The binder covers a surface of a DUF1318 domain-containing protein from unclassified Alphaproteobacteria, formed by two helical stretches, the loop between them and the start of the chain. The target shown may be one domain of the full protein, and the minibinder has 84 residues.

Target: MTAWAADPVIEQAKAMGVIGEKYDGYIGVVEQSRVTPDLQRRIDRVNSGRMAQYKDIGEKTGVALADVGIGMGEKLFARAESGEMLKPGPSDPWSKKP

Starting design: DDEDEEELAELLAELMERFANSDDEDDWDRYFAELIDIMRRMDDEELLEFLDELEESDPELRWLARFLRSLVAVLRRRRRRRAQ

Co-folded model of the target and the binder:
């Protein structure tokens, strides 16, 4: 499983509004009370894989890690299904993609 | 400069469309790197004008044009040549 590969548990959690994509390119928790230890481990695995990829791109391109993440976050927002939860900025609330 | 600015702009537009429309996640890292490489090879003022036009005219690429524009501004500021 790679950071970008579909994980049915992650995809179901997104569809249920338990987790979502953030502006910085990482998965975040929307409803903490519904996050099982197994779901948390899967979230951590995805985010760790994404960080490694963003670091690799940053080293290859000279673009800061945070900016790589923001760009990939925008791509993930564009791909997200209607109704999935997104966090568009650091101070923004979670909201459903229209 | 080293290359035709019009040719670079056409290539950039094509890559932006491919990146924005790609569902193959294995390619996203490569597309991002190629976008950055082309942007570095373009004249900054021509690049900014191109991205401004695209942001206004293409709703599907607006998010990417806006993002890339923010990178150009940062990179342009840092790469101010010490010619003087």
């Amino acid at each position: 499983m790679t950071a970008w590969a579909a994980d049915p548990v992650i995809e179901q959690a997104k569809a249920m509004g338990v987790i979502g994509e953030k502006y910085d390119g990482y998965i975040g928790v929307v409803e903490q009370s519904r996050v099982t230890p197994d779901l948390q481990r899967r979230i951590d695995r995805v985010n760790s894989g994404r960080m490694a990829q963003y670091k690799d791109i940053g080293e290859k391109t000279g673009v800061a890690l945070a900016d790589v993440g923001i760009g990939m976050g925008e791509k993930l927002f564009a791909r997200a299904e209607s109704g999935e939860m997104l966090k568009p900025g650091p101070s923004d609330p979670w909201s459903k993609k229209p | 400069d080293d290359e035709d600015e019009e040719e670079l702009a056409e290539l950039l537009a094509e890559l932006m469309e491919r990146f924005a429309n790609s569902d193959d996640e294995d390619d996203w890292d490569r597309y991002f790197a190629e976008l950055i490489d082309i942007m570095r090879r373009m004249d900054d003022e021509e690049l900014l004008e191109f991205l401004d036009e695209l942001e206004e005219s293409d709703p599907e690429l607006r998010w990417l044009a806006r993002f890339l524009r923010s990178l150009v501004a940062v990179l342009r500021r840092r790469r101010r040549r010490r010619a003087q």

The covered surface has a nonpolar middle, including target I57, V63, V68 and M72, bordered by charged residues such as K60, D67, E74, K75 and R79. All structures and outcomes here are computed and may not reflect real binding. Each design applies its edits to the parent sequence, the best binder sequence up to that point.

## Design 1: F32L

F32L is predicted to underperform the parent sequence by a wide margin. Binder F32, in helix 2, lies against target I57, V68 and M72, whereas leucine reaches only I57. Helix 4 of the binder also loses packing on target D67, I70 and A78. The broad ring probably fills this nonpolar patch and steadies the surrounding interface. The edit is dropped.

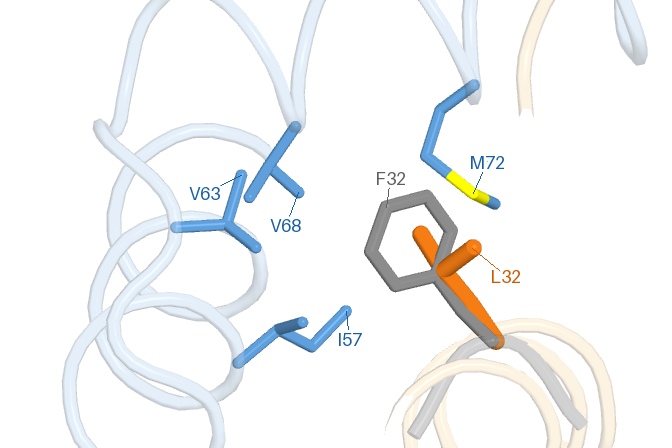
F32L near target I57, V68 and M72, with the old side chain in gray, the new one in orange and target residues in blue. Here and below, any dashes link polar atoms that lie close in one sampled model; the text goes by what most predictions agree on, which may be fewer bonds.

## Design 2: F67Y

For predicted binding, F67Y is beneficial. The ring, in binder helix 4, still rests on target I70 and G71, and a hydrogen bond to the backbone of target D67 replaces packing on that residue. Binder F32 also gains contact with target V63. The added hydroxyl appears to supply a polar anchor while preserving the flat ring. F67Y enters the parent sequence.

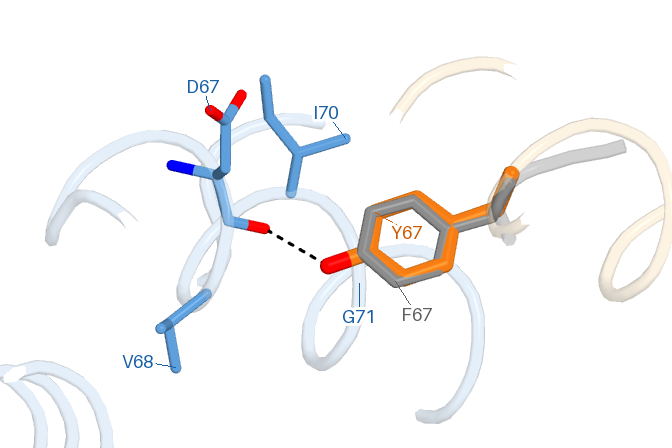
F67Y beside target D67, I70 and G71.

## Design 3: A20E and F32M

Together, A20E and F32M are likely a major setback. In the parent sequence, the backbone of A20, in helix 1, hydrogen-bonds to target K75, and F32 covers the nonpolar middle. The new design has no reliably predicted placement on the target. Loss of the ring is a plausible cause, but the glutamate may contribute. Neither edit is kept.

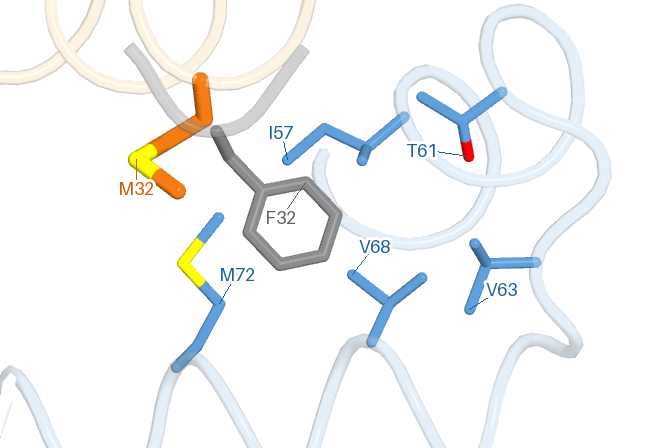
F32M near target I57, V63, V68 and M72.

## Design 4: D29N and L71K

With D29N and L71K, the design is expected to fall far below the parent sequence. Binder N29, in helix 2, keeps contact with target I57 and adds packing and a hydrogen bond to Q53. Binder K71, in helix 4, retains leucine's contact with target D67 and adds a salt bridge. Elsewhere, binder E25 exchanges its salt bridge to target R79 for a bond to the W4 backbone, and F32 leaves target V63. The new polar contacts may not repay these losses, and both edits are dropped.

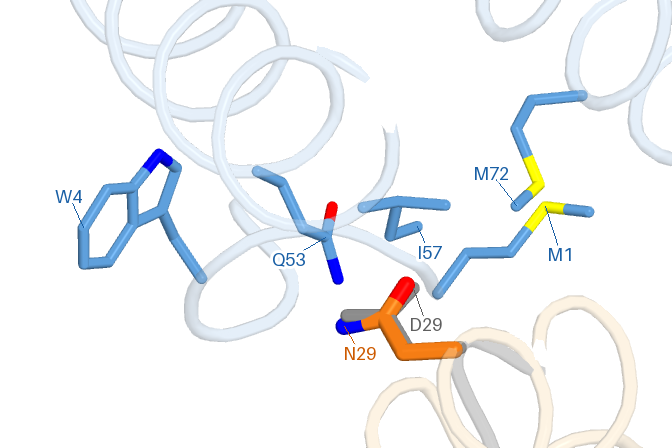
D29N near target Q53 and I57.

## Design 5: E25Y and F32S

As far as modelled binding goes, E25Y with F32S is strongly detrimental. Binder Y25, in helix 2, packs against target W4, Q53 and M72 but gives up the salt bridge to R79, which binder D23 takes over. Serine at 32 only grazes target I57 and T61, and binder D29 approaches the like charge of target D56. Uncovering the nonpolar middle is a probable cost, although the edits are not separated. The parent sequence stands.

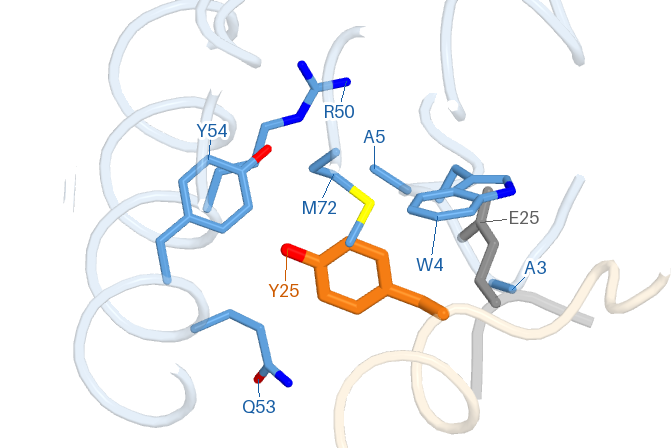
E25Y near target W4, Q53 and M72.

## Design 6: F19Y

F19Y is likely a setback. Either ring at this helix 1 position packs on target K75, and the backbone hydrogen bond to that lysine persists. Binder E25 gains a hydrogen bond to target T2, while binder R78 loses one to the target G62 backbone. The hydroxyl finds no target partner, but the local contacts do not explain the decline. F19 stays.

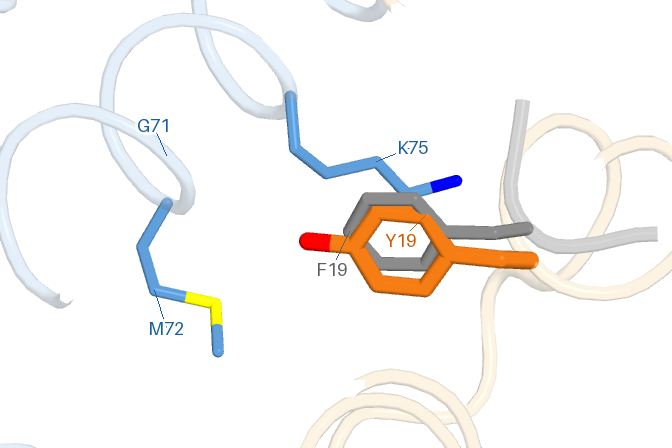
F19Y near target M72 and K75.

## Design 7: W63D

W63D is predicted to roughly match the parent sequence. Binder W63, in helix 4, lies across target E74, K75 and A78, while aspartate makes only glancing contact with E74. The contacts do not reveal why losing this packing costs so little. The edit is not adopted.

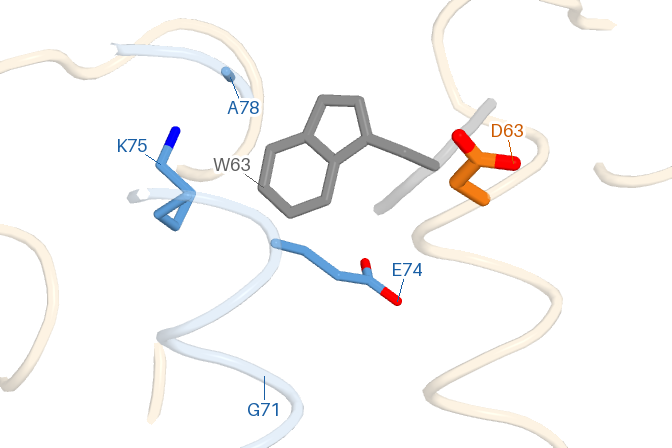
W63D near target E74, K75 and A78.

## Design 8: W28V and A33V

For computed binding, the helix 2 pair W28V and A33V is beneficial. Valine at 28 keeps tryptophan's contacts with target W4 and K75, releases L76 and R79, and reaches M72. At 33, alanine scarcely meets target T61, whereas valine packs against both K60 and T61. The salt bridge to target R79 passes from binder E25 to D23, and F32 leaves target V63. Less bulk at one site and more at the other may seat the helix better, but neither edit can be credited alone. Both enter the parent sequence.

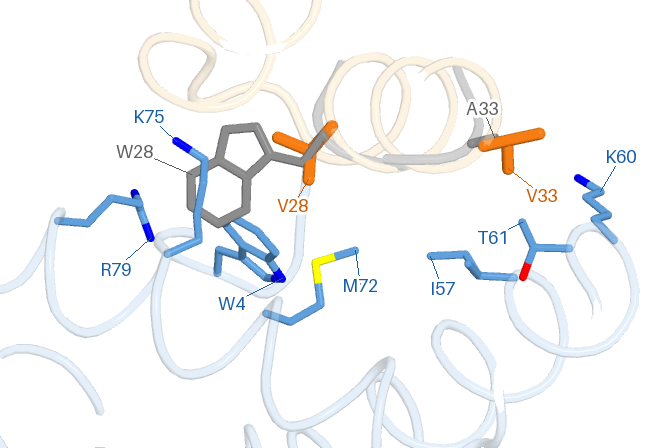
W28V and A33V near target W4, K60, T61, M72 and K75.

## Design 9: D29N

D29N is likely a wash. In the current parent sequence, binder D29 already hydrogen-bonds to target Q53 and packs on Q53 and I57, and the similarly shaped asparagine does the same. Binder E25 adds a bond to the target W4 backbone, to no evident benefit. This result casts suspicion on L71K in design 4, although that design had a different parent sequence. D29 stays.

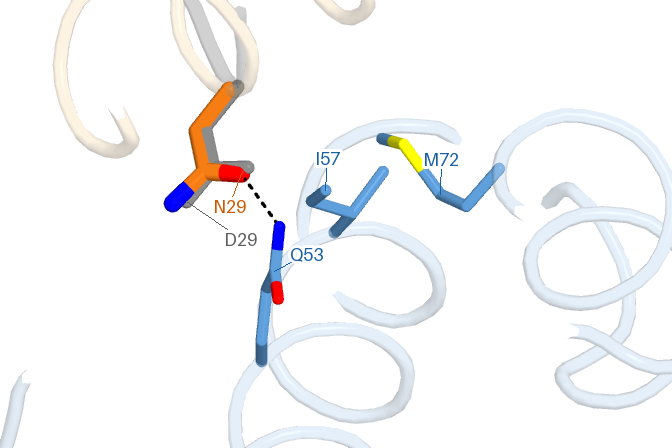
D29N beside target Q53 and I57.

## Design 10: V28S and Y67H

Combined, V28S and Y67H are expected to underperform the parent sequence severely. Binder S28 keeps target W4 and hydrogen-bonds to K75, but loses valine's packing on M72 and K75. Binder H67 still touches target I70 and G71 and bonds to the backbones of D67 and G71. Binder A20 loses its bond to target K75, and F32 loses target V68. Added hydrogen bonds seem a poor substitute for nonpolar contact here. Neither edit is kept.

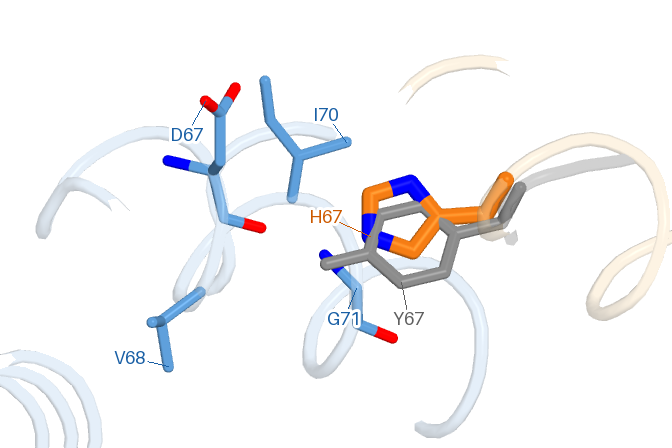
Y67H beside target D67, I70 and G71.

## Design 11: F32Y and L64F

As far as predicted binding goes, F32Y with L64F is neutral. Tyrosine covers target I57, V68 and M72 just as phenylalanine does, consistent with a need for an aromatic ring at binder position 32. Position 64, in helix 4, makes no consistent target contact with either side chain. The parent sequence is unchanged.

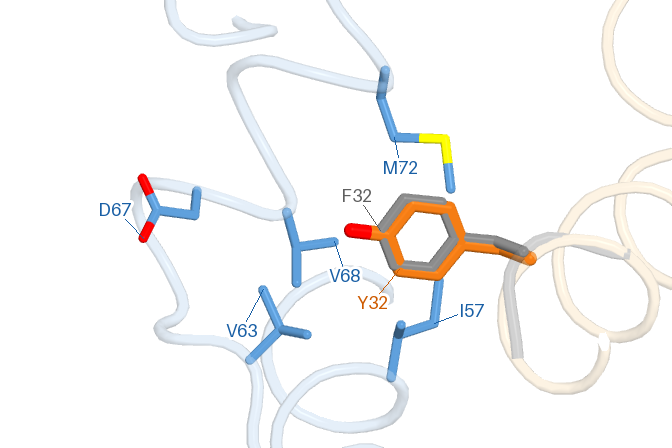
F32Y near target I57, V68 and M72.

## Design 12: E25A and Y67I

E25A with Y67I is likely a large setback. Binder E25 packs on target T2 and Q53; alanine touches T2 and W4 and bonds to Q53 through its backbone. Isoleucine at 67 contacts target E74, abandoning I70, G71 and the bond to D67. Binder D29 leaves target Q53 for a salt bridge with K60, close to the like-charged D56. A branched side chain may fit the flat surface at G71 poorly, though E25A could share responsibility. Both edits are dropped.

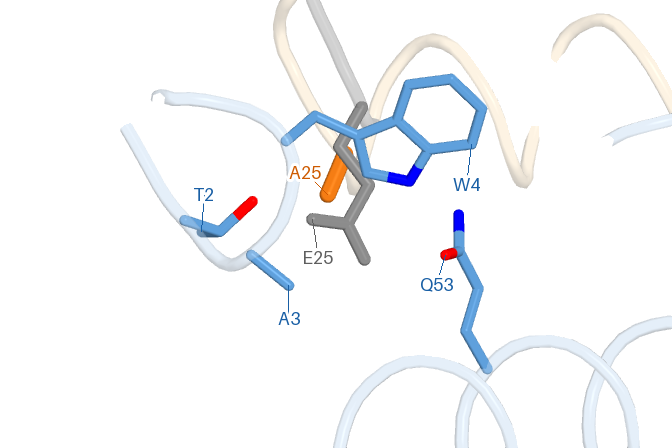
E25A near target T2, W4 and Q53.

## Design 13: W63Y

W63Y is predicted to underperform the parent sequence. Tyrosine only brushes target E74, where tryptophan spans E74, K75 and A78. The smaller ring apparently cannot cover this stretch of helix, although a similar loss of contact was tolerated in design 7, before the helix 2 edits. W63 stays.

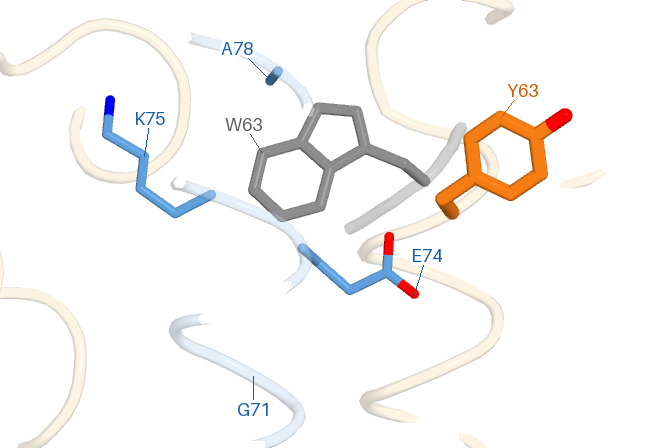
W63Y near target E74, K75 and A78.

## Design 14: F19V and V28I

For modelled binding, F19V with V28I is detrimental. Binder F19 now packs on target M72 and K75, and valine retains only the backbone bond to K75. Isoleucine at 28 keeps target W4 and M72 but also loses K75, while binder F32 loses target V68. Reduced packing around the lysine's hydrocarbon stem may explain the result. Neither edit is kept.

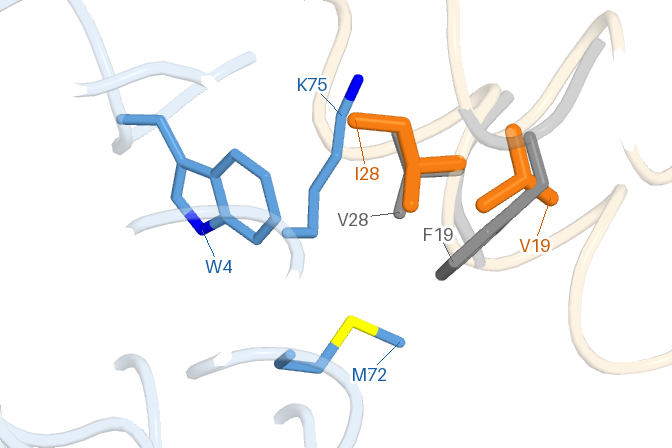
V28I and F19V near target W4, M72 and K75.

## Design 15: F19D and S22Q

F19D with S22Q is likely a severe setback. In the parent sequence, both F19 and the loop residue S22 hydrogen-bond to target K75 through their backbones, and the ring also covers M72. The edited binder cannot be placed on the target with confidence. A charge beside M72 or an altered loop shape could be responsible, and both edits are dropped.

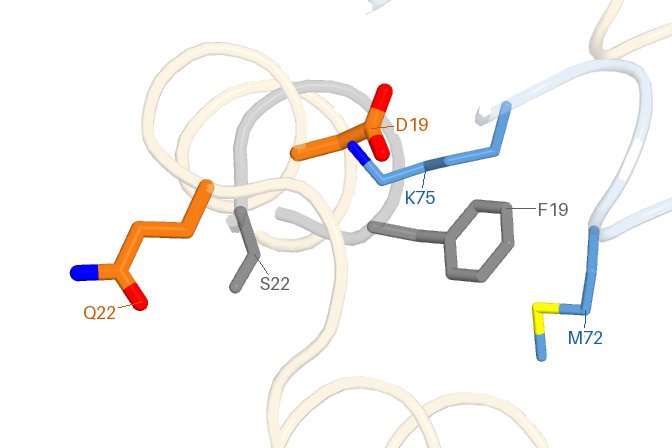
F19D and S22Q near target M72 and K75, with the variant laid onto the earlier design's pose.

## Design 16: D24K

D24K is expected to perform about as well as the parent sequence. Binder D24, in a loop, makes marginal contact with target T2, and lysine has no persistent target contact. The position is probably too peripheral for a charge reversal to matter. The edit is not adopted.

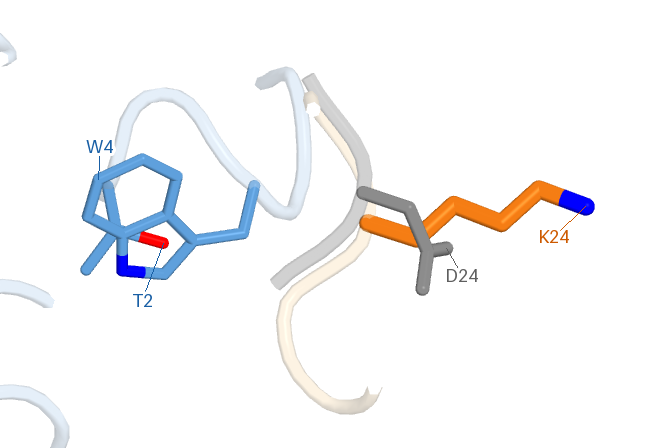
D24K near target T2 and W4.

## Design 17: W63D

For predicted binding to the target, W63D in this parent sequence is detrimental. Packing on target E74, K75 and A78 disappears, and the aspartate sits near the negative charge of E74. The same edit was neutral in design 7, where that close approach was not seen, so its cost appears to depend on the rest of the binder. W63 stays.

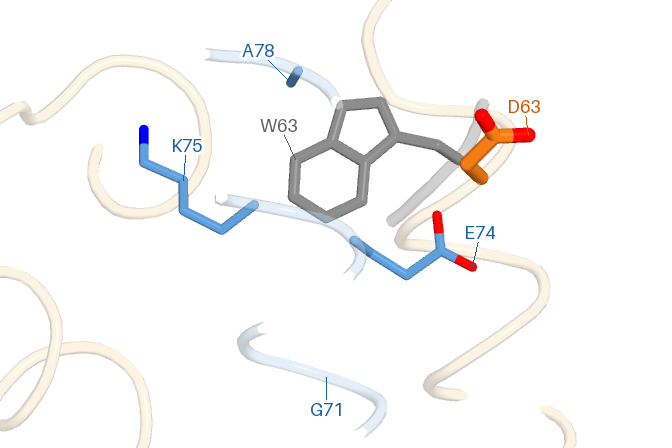
W63D beside target E74, K75 and A78.

## The resulting binder

The best sequence is design 8, which carries F67Y, W28V and A33V. It is predicted to bind far better than the starting design, with a confidently modelled interface.

Final design: DDEDEEELAELLAELMERFANSDDEDDVDRYFVELIDIMRRMDDEELLEFLDELEESDPELRWLARYLRSLVAVLRRRRRRRAQ

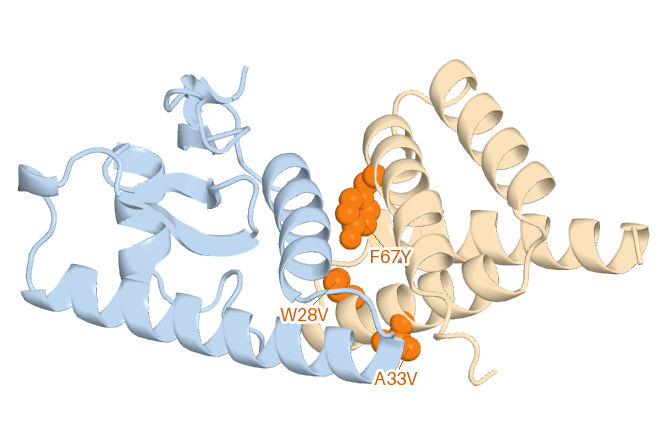
The whole final complex, with the target in pale blue, the binder in pale orange and side chains that differ from the start as orange spheres.

The predictions favor an aromatic ring at binder position 32, over target I57, V68 and M72. Phenylalanine serves, and tyrosine appears tolerated. At 67 they favor tyrosine, which rests on target I70 and G71 and bonds to the D67 backbone. Valines at 28 and 33 are favored as a pair, contacting target W4, M72 and K75 on one side and K60 and T61 on the other.

Around target K75, the preferred arrangement is phenylalanine at binder position 19, backbone hydrogen bonds from 19, 20 and 22, and tryptophan at 63. Binder D23 pairs with target R79, and I36 and R40 hold the region around target T61, though these three positions are untested. Position 24 tolerates charge reversal, and 29 accepts aspartate or asparagine.

The predictions disfavor nonaromatic side chains at 32, tyrosine at 19 or 63, and an acid close to target E74. Paired edits also caution against replacing the rings at 19 and 67 or placing serine at 28 or lysine at 71. On this surface, extra hydrogen bonds and salt bridges look useful only when the nonpolar packing is preserved.